Editing a nanobody against a Bacteroides DUF2023 family protein

The target, a DUF2023 family protein or one domain of it: MGNGGNIPGEVKIFMNHLYEFKKGVRNMVLYTVKREHEGFMTQRLENQDISYIIQEVGETKINLFFGKPECLEAIRHMILRPLNQLTPEEDFILGAMLGYDICQQCKRYCGKRRA

The starting nanobody: QVQLQESGGGLVQPGGSLRLSCAASGFISSFSDMSWVRQAPGEGREWVSTINADGTSIYYADSVEGRFTIARDNVKNTLYLLMDSLKSDDTAVYYCARAERISPRYLRVYWGQGTQVTVSS

A model of the two together, with the target as the first chain:
């Protein structure tokens, strides 16, 4: 749900992710967003020769991964299952590749492992 | 668009066997990775098994390893799950998933509609 006559907040967030990727701040992005924005986002990525993966999340949302081809290749087998079903090690690898705060990723990993 | 249809589910006794099929139709490439995922009543989806495009890399969840066998037929565009030594805990709707390359840059994950497997004594 965006503002009526303004650019939706979800689109602004996507454009910022795209900008950061193009500047080299991140090599792969995961953005969970309403599926209504899929066409706009994928067209922008296609126009700039950026590779991407679409994974449906329920009925109304998608996970959009976009990034360098080698990063997307590294996660191909992970995306064939729900992201909440990744092993703790896979979840950590994904978070690290996405450039998430490493301390938060470590805390998350330790919380998922058995003693 | 890719359409996935599972079949082969049914009612089976504990210790029994079933073979599930997932037929892919529509815009199909020969190089897609595929998987099985299941959902028991009142639970989230649980990953079961994955097979890569040429069948050389196969993975199983711990709960099914040694009992289930994933296979694919790239001529028929069909994924199989051979289920042996079935237990009541295997009762679920089984879905297939396919990662289809739509263009050089675009990979999309499709899900099937599911087939019911019920294991009861």
């Amino acid at each position: 749900m965006g503002n009526g006559g303004n650019i939706p907040g979800e689109v602004k967030i996507f454009m910022n992710h795209l900008y950061e990727f193009k500047k080299g701040v991140r090599n792969m992005v995961l953005y969970t967003v309403k599926r209504e924005h899929e066409g706009f986002m994928t067209q922008r990525l296609e126009n700039q020769d950026i590779s991407y993966i679409i994974q449906e999340v329920g009925e109304t949302k998608i996970n959009l991964f976009f990034g360098k081809p080698e990063c997307l290749e590294a996660i191909r087998h992970m995306i064939l299952r729900p992201l909440n079903q990744l092993t703790p090690e896979e979840d950590f690898i994904l978070g690290a590749m996405l450039g998430y705060d490493i301390c938060q990723q470590c805390k998350r990993y330790c919380g998922k492992r058995r003693a | 668009q890719v359409q996935l249809q599972e079949s082969g589910g049914g009612l089976v006794q504990p210790g029994g066997s079933l073979r599930l099929s997932c037929a892919a139709s529509g815009f199909i490439s020969s190089f897609s990775d595929m998987s099985w995922v299941r959902q028991a009543p009142g639970e989230g989806r649980e990953w079961v098994s994955t097979i890569n495009a040429d069948g050389t890399s196969i993975y199983y969840a711990d709960s099914v390893e040694g009992r289930f066998t994933i296979a694919r037929d790239n001529v028929k565009n069909t994924l199989y799950l051979l289920m042996d030594s079935l237990k009541s805990d295997d009762t679920a709707v089984y879905y297939c998933a396919r990662a289809e390359r739509i263009s050089p840059r675009y990979l999309r994950v499709y899900w099937g509609q599911g087939t019911q497997v019920t294991v009861s004594s």

The site centres on the target's Y52 to E56 strand, with acidic E38, E46 and D49 nearby and a helix and loop running from R76 to Q85. The binder's CDR3 loop pairs with the strand, backbone to backbone, while CDR1 and the framework meet the area around target L80. Numbering is sequential along each chain and follows no antibody scheme.

All structures and outcomes here are computed, and none has been checked by experiment. Each step edits the best binder so far, called the incumbent, and only edits that improve on it carry forward.

Step 1 makes S35W, R105Y and V109M. Binder S35 hydrogen-bonds to the target's L80 backbone, R105 forms a salt bridge with target D49, and V109 rests against target Q55 and I79. Which is predicted to bind more tightly, variant or incumbent?

Prediction: The incumbent, by far. The variant has no reliable pose. Lost charge pairing and crowding are both plausible causes.

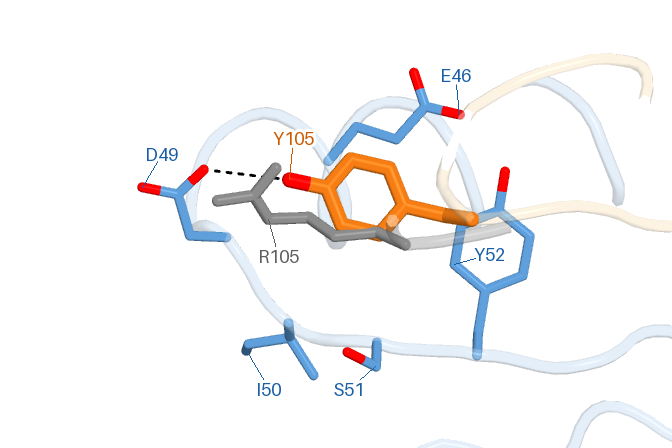
R105Y near target D49 and Y52, with the old side chain gray, the new one orange and target residues blue. Dashes in these pictures mark polar contacts in a single prediction; the discussion ignores those that don't recur across predictions.

Step 2 makes R105T and Y106F. The arginine lies along target D49, I50 and S51, and the tyrosine against target Y52 and I54. What is the computed effect on binding?

Prediction: A large reduction. Placement is uncertain, but since phenylalanine keeps the ring, the missing arginine seems the likelier cause.

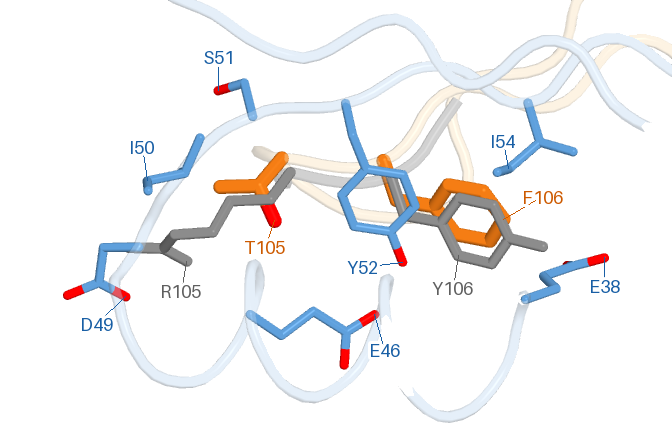
R105T and Y106F near target D49, Y52 and I54.

Step 3 makes R105K, Y106H and V109F, where the old side chains meet target D49, Y52 and I79, respectively. Is modelled binding tighter, looser or the same?

Prediction: Looser, with no dependable pose. Lysine preserves the positive charge, so charge at 105 seems insufficient to protect this combination.

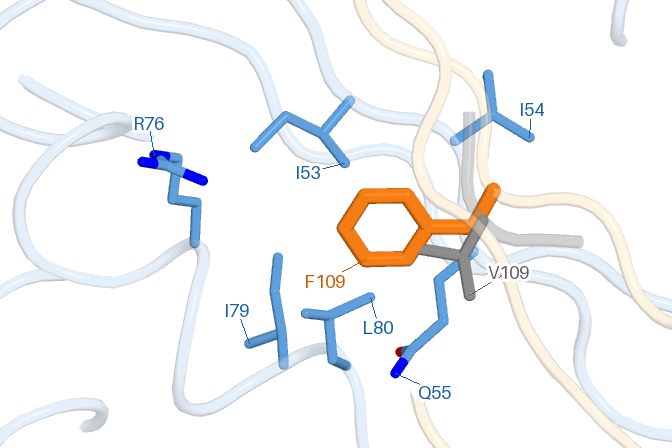
V109F near target Q55, I79 and L80.

Step 4 makes R105E and V109Y, replacing the partner of target D49 and the valine beside target I79. Would one expect weaker binding?

Prediction: Yes, much weaker. No clear pose emerges. Glutamate may repel target D49, and tyrosine may overfill the valine's space.

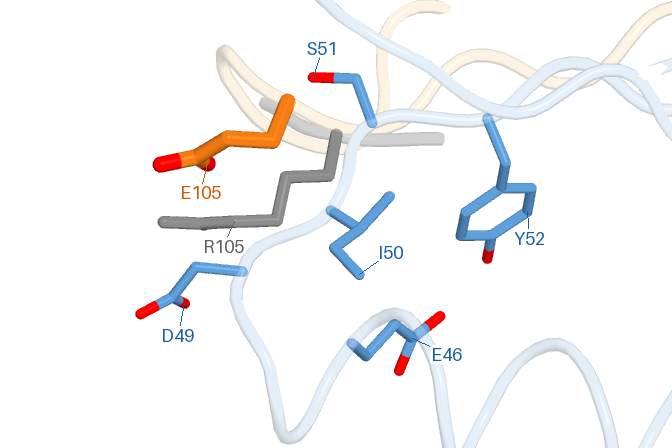
R105E near target E46, D49 and Y52.

Step 5 makes A99L and S103G. The alanine touches target L80, while the serine only grazes target E46. Does the variant or the incumbent have the tighter predicted binding?

Prediction: The variant, which becomes the incumbent. L99 reaches target R76 and I79 as well as L80, suggesting that the larger nonpolar side chain fills spare room, though glycine may also help the loop turn. Binder R105 gains a hydrogen bond to target S51, and Y106 trades target I54 for E46.

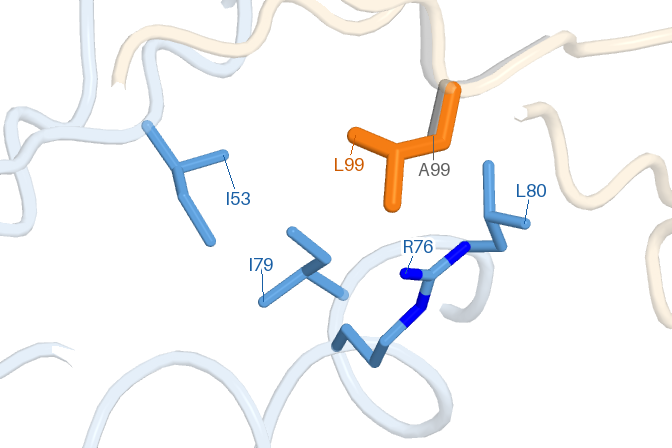
A99L near target R76, I79 and L80.

Step 6 makes Y106N, L107K and R108Y. Y106 contacts target E46 and Y52, L107 lies against target I53, and R108 forms salt bridges with target E38 and E56. What happens to predicted binding?

Prediction: It falls sharply, and the pose is unresolved. Removing the positive charge between two target glutamates is one possible cause.

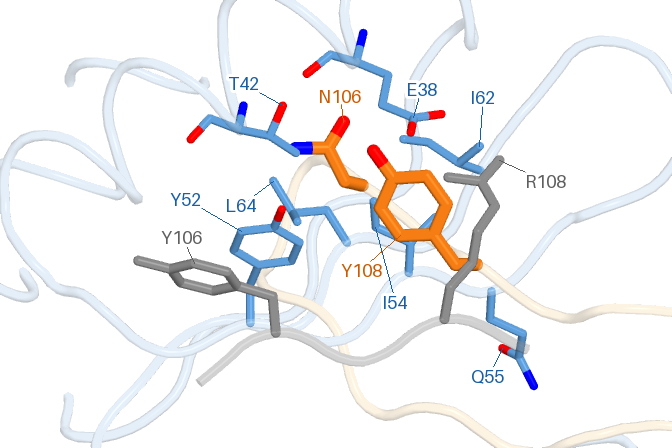
R108Y and Y106N overlaid near target E38, Y52 and I54.

Step 7 makes R105N, R108Y and V109Y. R105 pairs with target D49, R108 pairs with target E38 and E56, and V109 touches target Q55, I79 and L80. Is the computed verdict tighter, looser or unchanged?

Prediction: Far looser. The variant cannot be placed reliably, perhaps because neither arginine's replacement can form salt bridges.

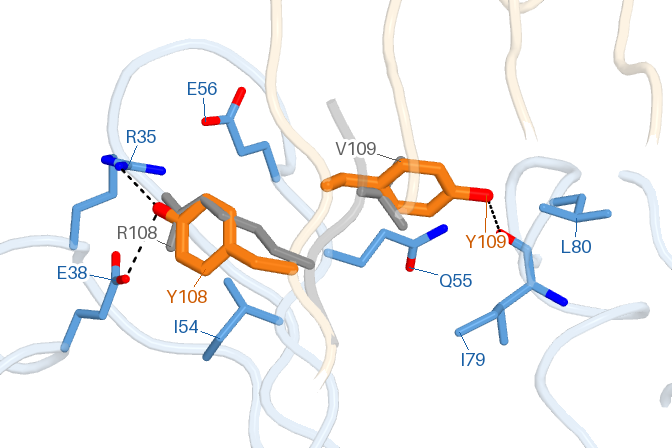
V109Y and R108Y near target E38, E56 and I79.

Step 8 makes R98Y and R105S. R98 only brushes target L80, while R105 bonds with target D49 and S51. Should binding be expected to weaken?

Prediction: Yes, greatly, with no convincing pose. Serine lacks the reach and charge that seem to suit target D49, although R98Y could also disturb the base of CDR3.

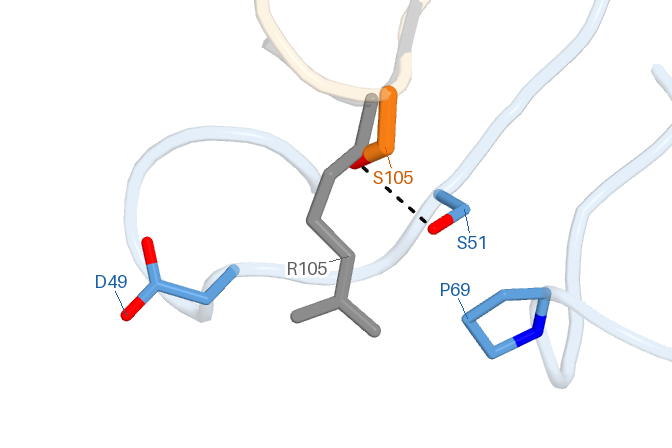
R105S near target D49, S51 and P69.

Step 9 makes S35Y, Y106G and L107K. S35 bonds to the target's L80 backbone, Y106 leans on target E46 and Y52, and L107 on target I53. Which should bind more tightly in the model, variant or incumbent?

Prediction: The variant, so all three edits carry forward. The pose shifts. Y35 lies against target H77 and L80, the G106 backbone hydrogen-bonds to target E46, and K107 keeps the backbone pairing with target Y52 and I54. Binder I102 now meets target Y52, while binder D33 loses its salt bridge to target R76. A ring against the helix and a more pliable loop may together outweigh that loss.

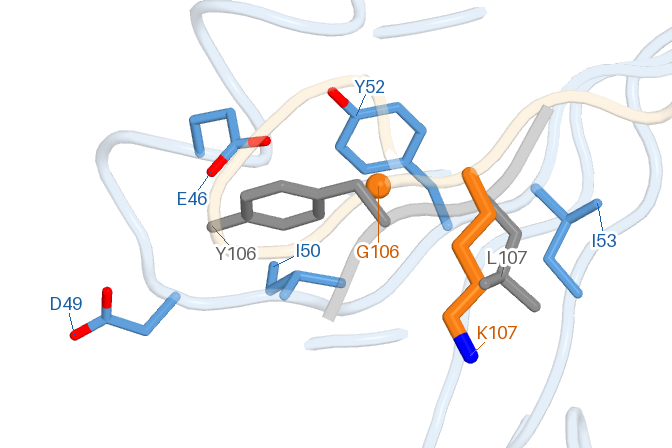
L107K and Y106G near target E46, Y52 and I53.

Step 10 makes P104R, R105I and V109N. P104 skims target E46, R105 spans target E46, D49, I50 and Y52, and V109 touches target L80. How does predicted binding respond?

Prediction: It drops steeply, leaving no trustworthy pose. Possible costs include the lost salt bridge and a polar amide beside the target's leucine.

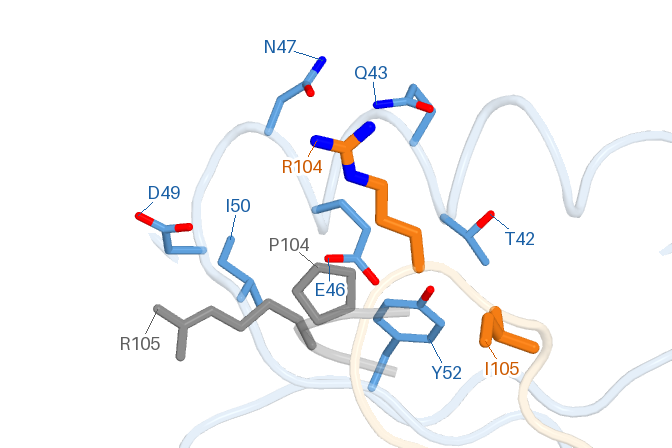
R105I and P104R overlaid near target E46, D49 and Y52.

Step 11 makes S32A in CDR1 and A53D and S57T in CDR2. None of the old residues touches the target consistently. Is modelled binding tighter, looser or the same?

Prediction: Tighter, and this variant takes over. The new residues make no lasting contact either. Binder L99 regains contact with target R76, but the contacts do not really explain the gain.

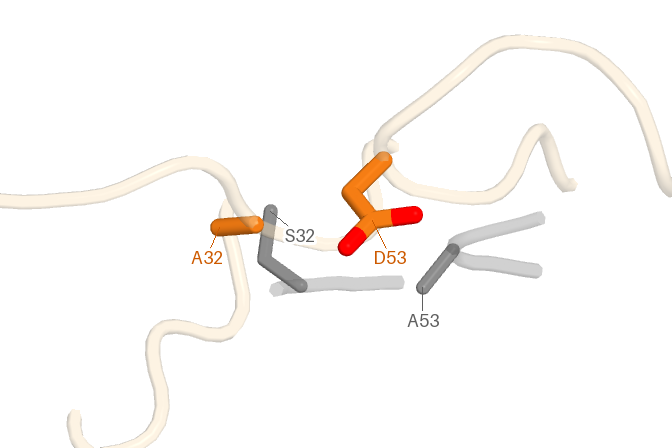
S32A and A53D, with no target residue close enough to draw.

Step 12 makes G103V, G106M and K107T. G103 lightly touches target E46 and Y52, the G106 backbone bonds to target E46, and K107 pairs with the target strand. Would one anticipate weaker binding?

Prediction: Yes, far weaker. The pose is uncertain, and replacing both glycines may restrict the loop's shape.

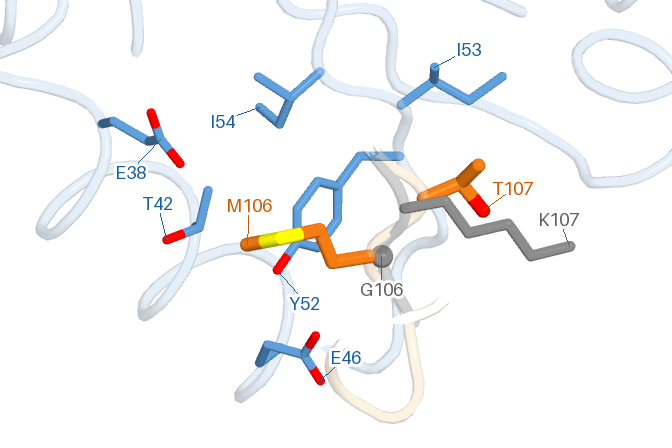
K107T and G106M near target E46, Y52 and I54.

Step 13 makes Y35E and R108Y. Y35 hydrogen-bonds to target R76 and covers target H77 and L80, while R108 bridges target E38 and E56. Which has the stronger computed binding, variant or incumbent?

Prediction: The incumbent, by a wide margin. The variant finds no clear pose, plausibly because it gives up ring packing and salt bridges at once.

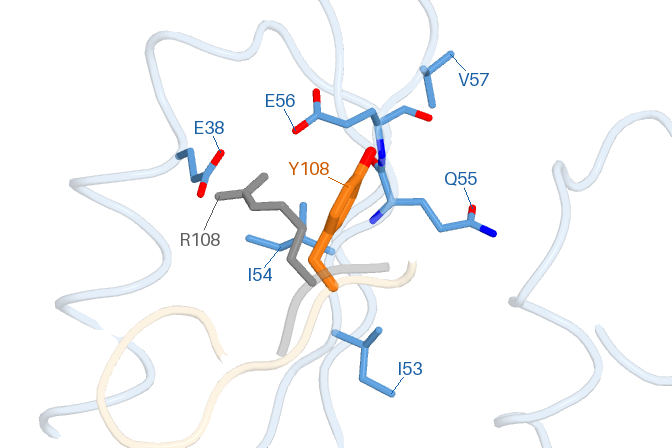
R108Y overlaid near target E38, I54 and E56.

Step 14 makes Y35F, K107F and R108K. Y35 bonds to target R76, K107 pairs with target Y52 and I54, and R108 engages target E38 and E56. What is the predicted binding outcome?

Prediction: A large reduction. F35 still touches target H77 and L80, F107 keeps the strand pairing, and K108 keeps the salt bridges. However, the hydrogen bond from position 35 to target R76 disappears, as do those from binder R45 to the target's M78 and R81 backbones. These losses may outweigh gains such as the restored salt bridge from binder D33 to target R76.

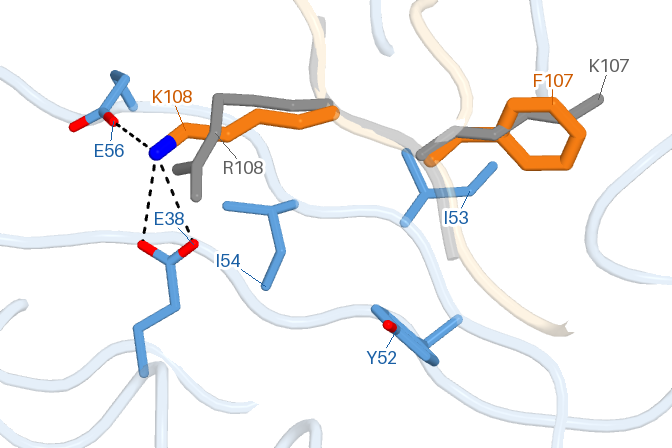
R108K and K107F near target E38, I54 and E56.

Step 15 makes I102T, G103S and K107H. I102 rests on target Y52, G103 grazes target E46 and Y52, and K107 bonds along the target strand. Should modelled binding tighten, loosen or hold?

Prediction: It loosens greatly, although S103 hydrogen-bonds to target E46 and Y52 and H107 keeps the pairing. T102 loses its hold on the target, binder Y35 loses its bond to target R76, and binder V37 leaves target L80. The new polar contacts apparently cannot compensate.

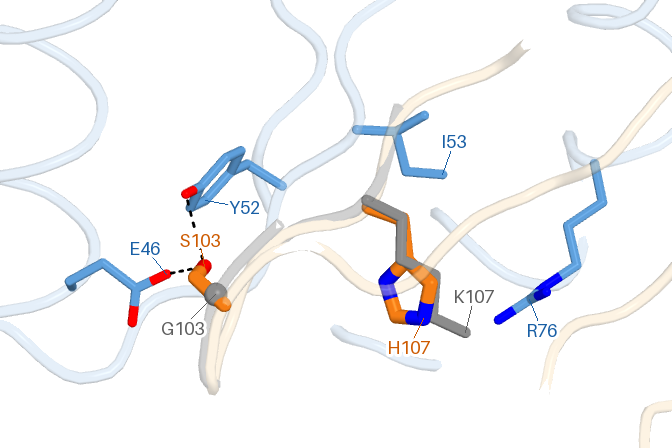
K107H and G103S near target E46, Y52 and I53.

Step 16 makes F31I, Y35S and G106N. F31 in CDR1 has no lasting contact, Y35 covers target R76, H77 and L80, and G106 bonds to target E46. Is weaker binding expected?

Prediction: Yes, much weaker. In a shifted pose, S35 bonds to the target's L80 backbone again, and N106 meets target Y52 instead of E46. Binder V37 leaves target L80, and binder R45 loses its bonds to target M78 and R81, suggesting a poorer framework fit.

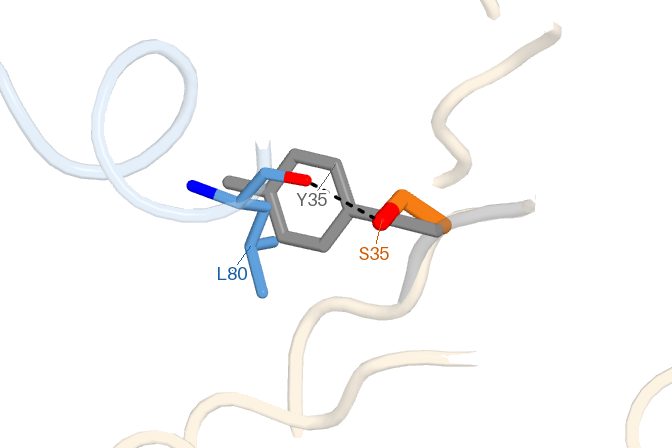
Y35S overlaid near target L80.

Step 17 makes L99E, P104Y and G106I. L99 lies against target R76, while P104 brushes target E46 and G106 bonds to it. Is the variant or the incumbent predicted to bind better?

Prediction: The incumbent, by a long way. With no reliable pose, lost nonpolar packing and a distorted turn are only tentative explanations.

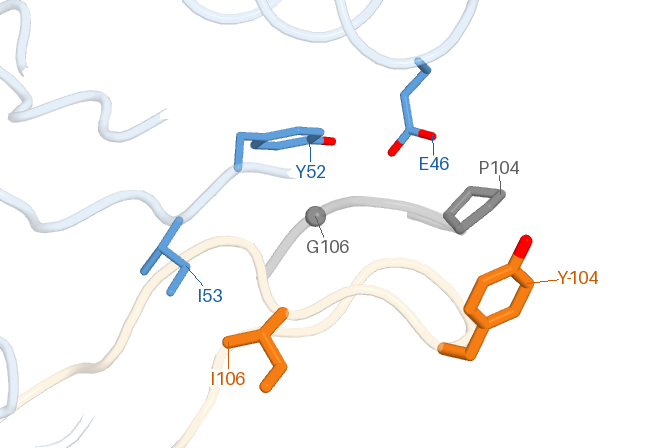
P104Y and G106I overlaid near target E46, Y52 and I53.

Step 18 makes Y35Q, L99Y and G106A. Y35 and L99 both contact target R76, and G106 bonds to target E46. What is the modelled effect on binding?

Prediction: A large reduction, with placement left uncertain. Glutamine may cover the helix poorly, tyrosine at 99 may crowd it, and even alanine may hinder the turn.

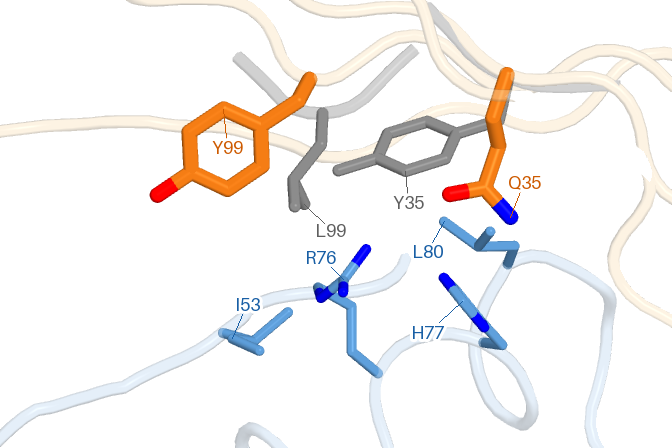
Y35Q and L99Y overlaid near target R76, H77 and L80.

The best design overall comes from step 11 and is predicted to bind far better than the start. It carries S32A, S35Y, A53D, S57T, A99L, S103G, Y106G and L107K.

Its sequence: QVQLQESGGGLVQPGGSLRLSCAASGFISSFADMYWVRQAPGEGREWVSTINDDGTTIYYADSVEGRFTIARDNVKNTLYLLMDSLKSDDTAVYYCARLERIGPRGKRVYWGQGTQVTVSS

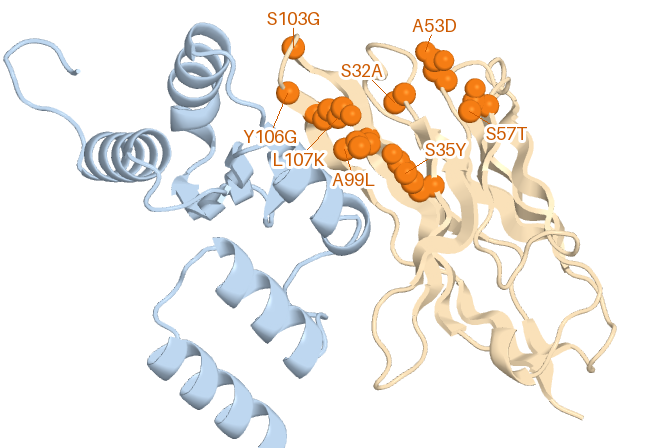
The final complex, with the target pale blue, the binder pale orange and side chains that differ from the start as orange spheres.

The predictions favor a CDR3 whose backbone at 105, 107 and 109 pairs with target Y52 and I54, with binder R105 facing target D49 and binder R108 between target E38 and E56. They favor glycines at binder 103 and 106, and nonpolar I102 against target Y52. Around target R76, H77 and L80, they favor binder Y35, with both ring and hydroxyl, and the moderately sized nonpolar L99 and V109. Framework residues V37, R45, W47, Y95 and W111 complete the contact with the target's H77 to P82 stretch.

Because the edits come in groups, each preference is an inference. On that footing, the predictions argue against replacing R105 or R108, putting bulky or polar residues at 109, adding side chains to the loop glycines, or giving up the tyrosine at 35.